The target was an archaeal YbaK/aminoacyl-tRNA synthetase-associated domain-containing protein: MGLEEVIESLGGEMINVGKPVKTVAQAVKATGVSPRQIIKSLVLISEKGPILAIVDGESKVSLEKIKQHFGEVRLATPEEVKEITGFEVGGVPPVGINIKTIVDPKVLENEFVIGGGGRIDKLCKLSPKKIVEYQKAEIIEIRE

The starting binder was a nanobody: EVQLVESGGGLVQAGGSLRLSCVASGISFENGVAAWYRQPPGNERDWVATIMSSSISYADSVKGRFTVSRDNAKNTLYLQMNSLEPEDTATYYCWDGDNRIWGQGTLVTVSS

This is the structural model for those sequences.
Amino acid sequence: MGLEEVIESLGGEMINVGKPVKTVAQAVKATGVSPRQIIKSLVLISEKGPILAIVDGESKVSLEKIKQHFGEVRLATPEEVKEITGFEVGGVPPVGINIKTIVDPKVLENEFVIGGGGRIDKLCKLSPKKIVEYQKAEIIEIRE
Amino acid sequence: EVQLVESGGGLVQAGGSLRLSCVASGISFENGVAAWYRQPPGNERDWVATIMSSSISYADSVKGRFTVSRDNAKNTLYLQMNSLEPEDTATYYCWDGDNRIWGQGTLVTVSS
Repeated sequence: MGLEEVIESLGGEMINVGKPVKTVAQAVKATGVSPRQIIKSLVLISEKGPILAIVDGESKVSLEKIKQHFGEVRLATPEEVKEITGFEVGGVPPVGINIKTIVDPKVLENEFVIGGGGRIDKLCKLSPKKIVEYQKAEIIEIRE
Repeated sequence: EVQLVESGGGLVQAGGSLRLSCVASGISFENGVAAWYRQPPGNERDWVATIMSSSISYADSVKGRFTVSRDNAKNTLYLQMNSLEPEDTATYYCWDGDNRIWGQGTLVTVSS
């Protein structure tokens, strides 16, 4: 099932921005939502394998907190992101990647969130509850 | 019409236990997302725990000491707090994620 089909099956929507949207600020400008409704999907390399870490757009991820759960961890390189996920950095979606997924509880405070849509010029709109359910994500406090 | 009412807060000595309740009216905790937060004096609100369907997640600082449970018949969410320490002093808030509603909070003071 392709990414757009997965998103739609979860009651979500793909948004074609028509120009690059790589930052939280750009996503806010394109959609008009609050920065807290933007999510960042980060690919990390840990001793236990790759991790998809999801935090809100107002927060920074804490590698120290993630280390407490998963051992030594680092941000994946752009090449590793593409190899692991099939997506480019800046377009990584919050669903459709079959790796260990962790979500910060602040993300769940939103009715809906805006994340990467699989390409740098696309976004997706999804319920964070659906993200957690679909990815079988663990809720862990991972923001600074 | 929709409201959350926390109760069970109070003064307790370190090492003690306390059970907080959050009664919902106008909504149901069943099948929804609900959470406990706390706000220490002079600090920002901290996440304590989230219940989502049958899955419960806890902040590292309370894991093993605090337990969330739910009574669907009473539409009530509980926070059992054991082995309390002075750093647990805070106003504790119940939150419903489906309606994005906060309770008014219940104060817990843990003395040494």

The target site comprised helical residues (Q68, H69, P105, L108, E109, P128, K129, V132, E133), strand residues (E138, I139) and loop residues (N110, E111, S127, K136, A137, E141). Numbering ran sequentially along each chain, not by an antibody scheme. All structures and binding effects were computed rather than measured, and may be mistaken. The starting nanobody, the first running best, could not be placed confidently on the target.

## Step 1: position 98

The first replacement was D to W at position 98, in the binder's CDR3, where no contacts could be assigned. The variant was predicted to bind less avidly than the running best. Exchanging an acid for a large aromatic ring produced no reliable pose.

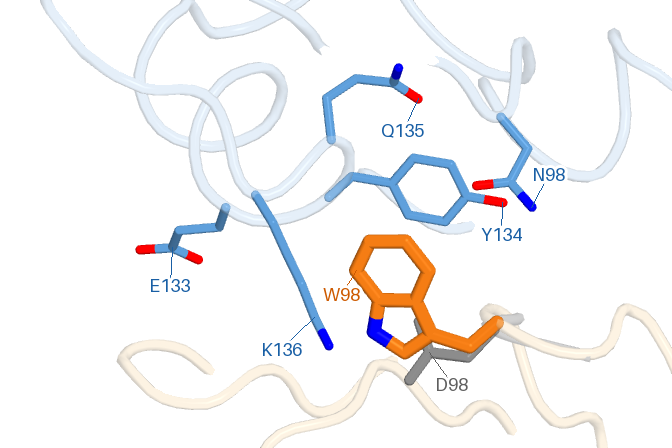
D to W at position 98 (old binder overlaid on the new pose), with the old side chain gray, the new orange, and target residues including E133, Y134 and K136 blue. Throughout, dashed lines are the polar contacts of just the one model drawn; the text follows the consensus of the predictions, so the two can differ.

## Step 2: position 57

S to R at position 57 replaced a CDR2 serine of unknown contacts with a long, positive side chain. Predicted affinity declined. The pose stayed uncertain, leaving the cause open.

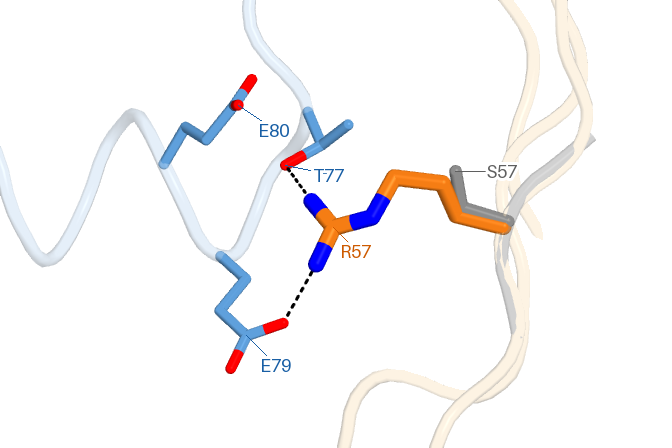
S to R at position 57, overlaid on the new pose, with target T77, E79 and E80.

## Step 3: positions 98 and 100

D to S at position 98 and R to P at position 100 removed two CDR3 charges without established partners. According to the model, the pair decreased binding. Proline restricts a loop's backbone, but no dependable pose linked that to the loss.

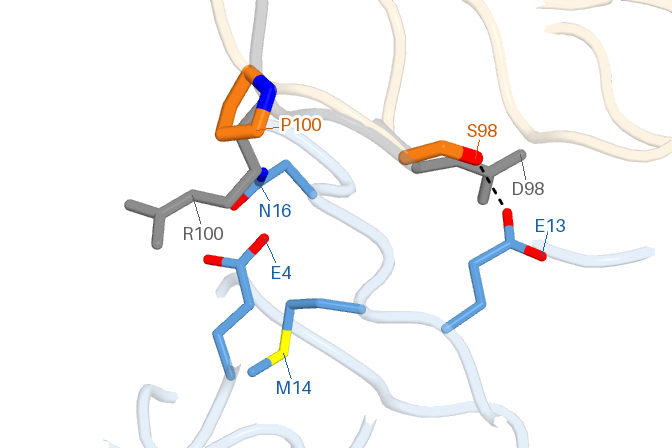
D to S at position 98 and R to P at position 100, overlaid on the new pose, with target E13, M14 and N16.

## Step 4: positions 57 and 98

S to L at position 57 and D to W at position 98 made two unplaced polar residues hydrophobic. The computation gave weaker binding, and the added nonpolar surface found no definite docking site.

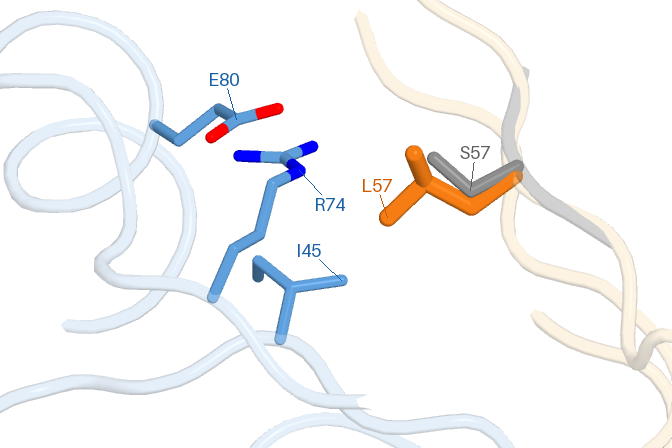
S to L at position 57, overlaid on the new pose, with target I45, R74 and E80.

## Step 5: positions 57 and 59

S to P at position 57 and A to I at position 59 put a rigid ring and a branched chain into CDR2, where neither original residue had known partners. Against the running best, the computed outcome was negative for binding. No trustworthy contacts explained it.

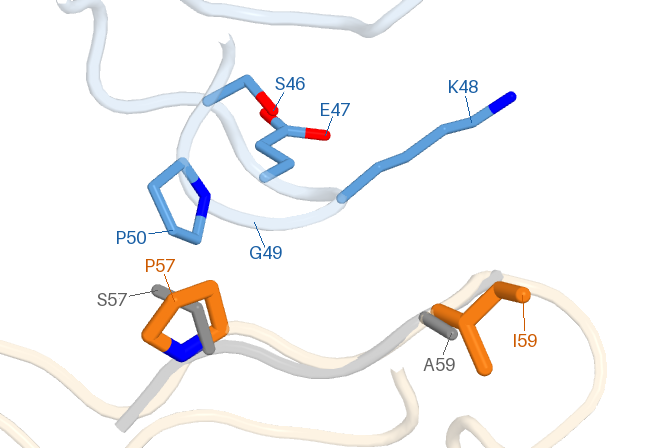
S to P at position 57 and A to I at position 59, overlaid on the new pose, with target E47, K48 and P50.

## Step 6: position 57

S to K at position 57 was tried on the same unplaced serine. Modelled binding dropped. Like arginine, lysine added length and positive charge without defining a pose.

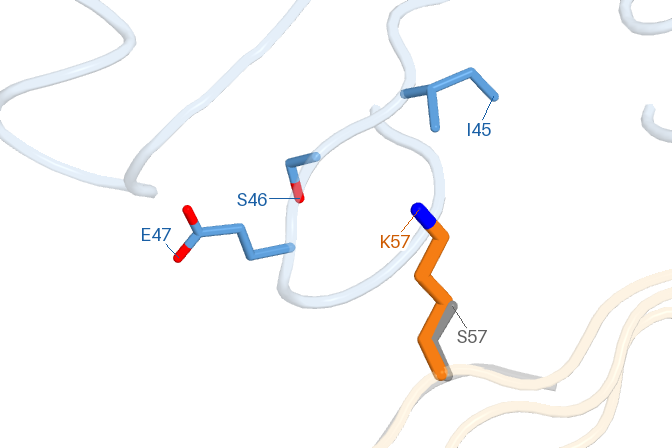
S to K at position 57, overlaid on the new pose, with target I45, S46 and E47.

## Step 7: position 57

S to V at position 57 exchanged that serine for a compact hydrophobic residue. The variant was expected to bind less avidly than the running best, and its placement remained doubtful.

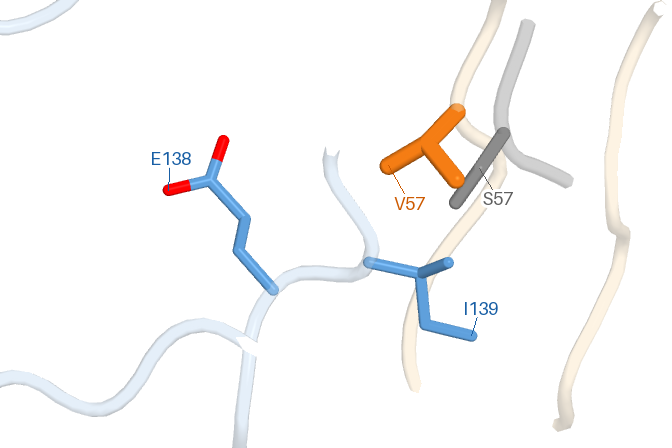
S to V at position 57, with target E138 and I139.

## Step 8: positions 98 and 100

D to Y at position 98 and R to N at position 100 substituted neutral side chains for charges with undetermined contacts. Predicted affinity fell. Neither replacement could be blamed individually, and no credible pose emerged.

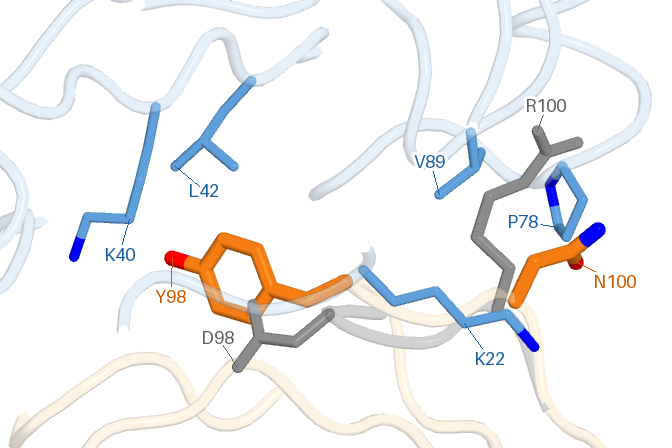
D to Y at position 98 and R to N at position 100, overlaid on the new pose, with target K22, K40 and L42.

## Step 9: positions 33 and 98

V to N at position 33, in CDR1, accompanied D to Y at position 98; neither old residue had assignable contacts. In the model, binding decreased. The pose was again unresolved, and the starting sequence remained the running best.

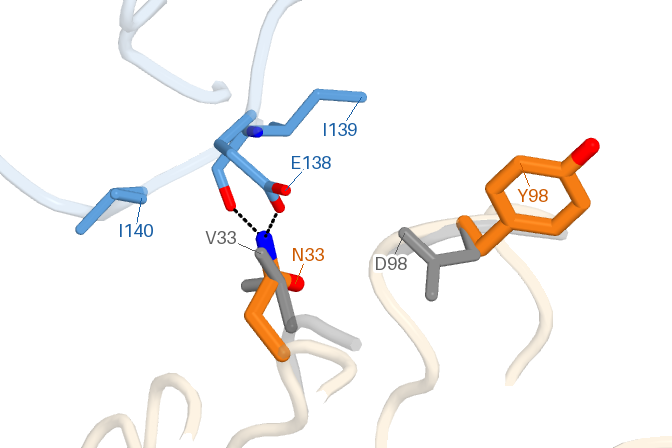
V to N at position 33 and D to Y at position 98, overlaid on the new pose, with target E138, I139 and I140.

## Step 10: positions 55 and 97

S to R at position 55, in CDR2, and G to F at position 97, in CDR3, enlarged two small residues without known partners. Binding was computed to be tighter, and this variant became the running best.

The nanobody now had a defined pose. Its R55 hydrogen-bonded to the backbone of target A137, and its F97 rested against target L108. Arginine can reach a backbone carbonyl, while phenylalanine supplies nonpolar surface that glycine lacks. Together they plausibly anchored the binder, although their contributions were not separated.

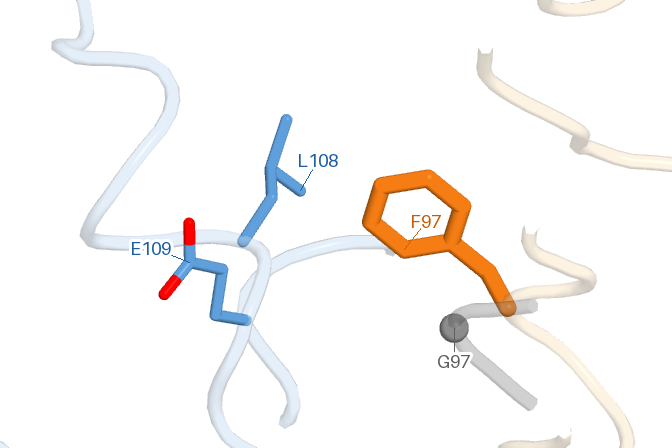
G to F at position 97, with target L108 and E109.

## Step 11: position 33

V to L at position 33 lengthened a side chain that lay against target K129. Relative to the running best, the computed outcome was strongly positive for binding, and L33 was carried forward with R55 and F97.

Leucine kept the contact with target K129 and also reached target L108. Its extra carbon probably helped fill the space between that leucine and the hydrocarbon stem of the lysine. Even a charged residue can offer a useful nonpolar surface.

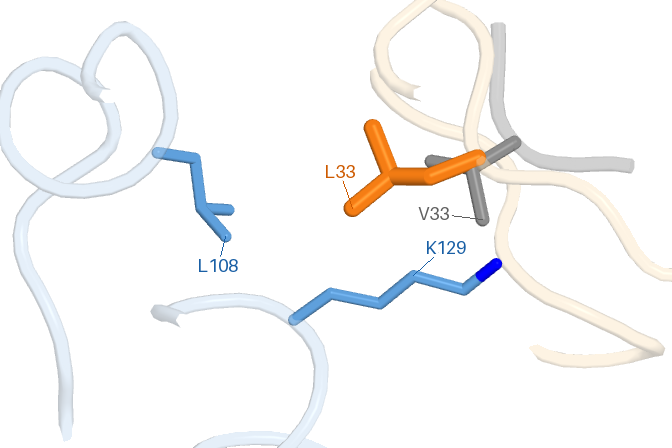
V to L at position 33, with target L108 and K129.

## Step 12: positions 55 and 97

R to T at position 55 was tried with F to G at position 97. In the running best, R55 bonded to the backbone of target A137, and F97 lay against target P128 and K129. Modelled binding dropped, so the pair was discarded.

Neither new residue held a consistent target contact. Binder L33 also lost its packing against target K129, which binder M52 now touched. Threonine was probably too short for the hydrogen bond, and removing the ring may have loosened nearby packing, but the effects could not be disentangled.

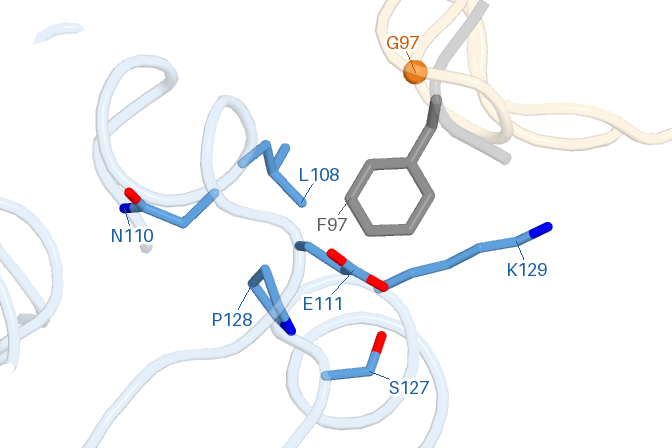
F to G at position 97, with target L108, P128 and K129.

## Step 13: positions 29 and 52

F to L at position 29 came with M to L at position 52. Binder F29, in CDR1, had no persistent target contact, whereas M52, in CDR2, touched target V132 and E133. The variant was predicted to bind about as well as the running best and was not kept.

L29 likewise lacked a lasting contact, and L52 retained methionine's partners, suggesting a conservative exchange. Binder W95 lost its contact with target E109 at no evident net cost.

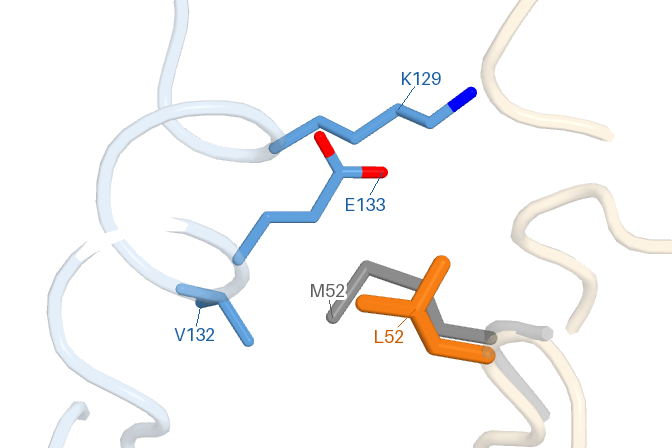
M to L at position 52, with target K129, V132 and E133.

## Step 14: positions 29 and 32

F to L at position 29 was paired with G to N at position 32. Binder F29 had no regular target partner, and G32 only grazed target K129. Predicted affinity held steady, and the running best stood.

L29 gained no partner and N32 merely brushed the same lysine, so both positions seemed peripheral. Binder D60 came near the similarly negative target E141, without an apparent overall penalty.

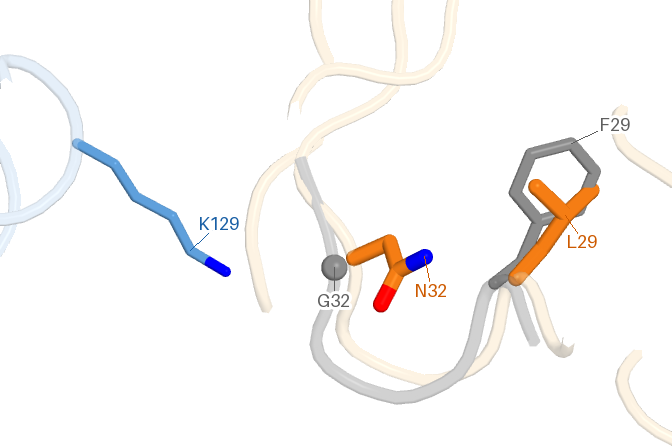
F to L at position 29 and G to N at position 32, with target K129.

## Step 15: position 52

M to L at position 52, made alone, altered the residue lying against target V132 and E133. According to the model, binding was essentially unaffected, and methionine was retained. Leucine touched the same residues, presumably because its size and hydrophobicity were similar.

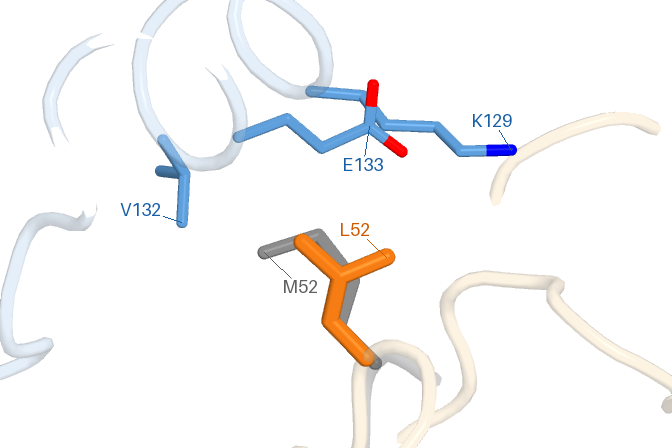
M to L at position 52, with target K129, V132 and E133.

## The resulting design

The best design came from step 11 and carried V to L at position 33, S to R at position 55 and G to F at position 97: EVQLVESGGGLVQAGGSLRLSCVASGISFENGLAAWYRQPPGNERDWVATIMSSRISYADSVKGRFTVSRDNAKNTLYLQMNSLEPEDTATYYCWDFDNRIWGQGTLVTVSS

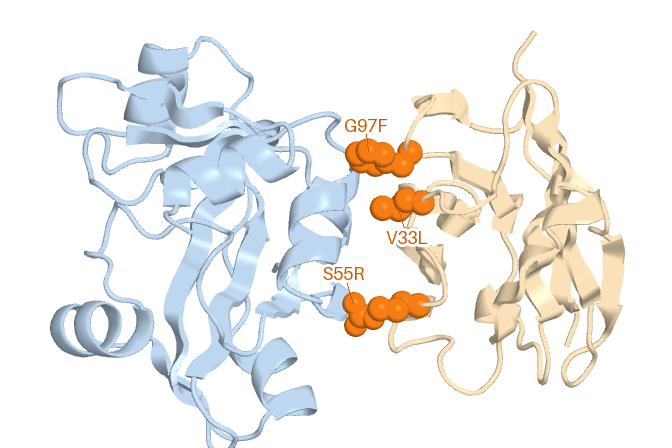
The whole final complex, with the target pale blue, the binder pale orange, and side chains differing from the start as orange spheres.

This design was predicted to bind far better than the start, with moderate confidence in its interface. The predictions favored hydrophobic coverage of target L108, P128 and K129, using leucine at binder position 33 and an aromatic ring at 97. Alongside that ring they favored a long hydrogen-bond donor at 55, reaching the backbone of target A137. At 52, either methionine or leucine suited target V132 and E133.

Unchanged residues completed the modelled interface. Binder D98 formed a salt bridge with target K129, while binder R100 bonded to the backbone of target E109 and touched E111. Target E109 also met binder Y37, through a hydrogen bond and packing, and binder W95. Binder W47, T50 and S57 covered target I139, with W47 extending to target P105 and E141, and binder D60 hydrogen-bonded to target H69.

The predictions thus favored keeping a small serine at 57, an acid at 98 and arginine at 100, although alternatives were tested only before a pose emerged, and often in pairs. They offered no gain from the replacements tried at 29 and 32, and they argued against stripping the long side chains from 55 and 97 together.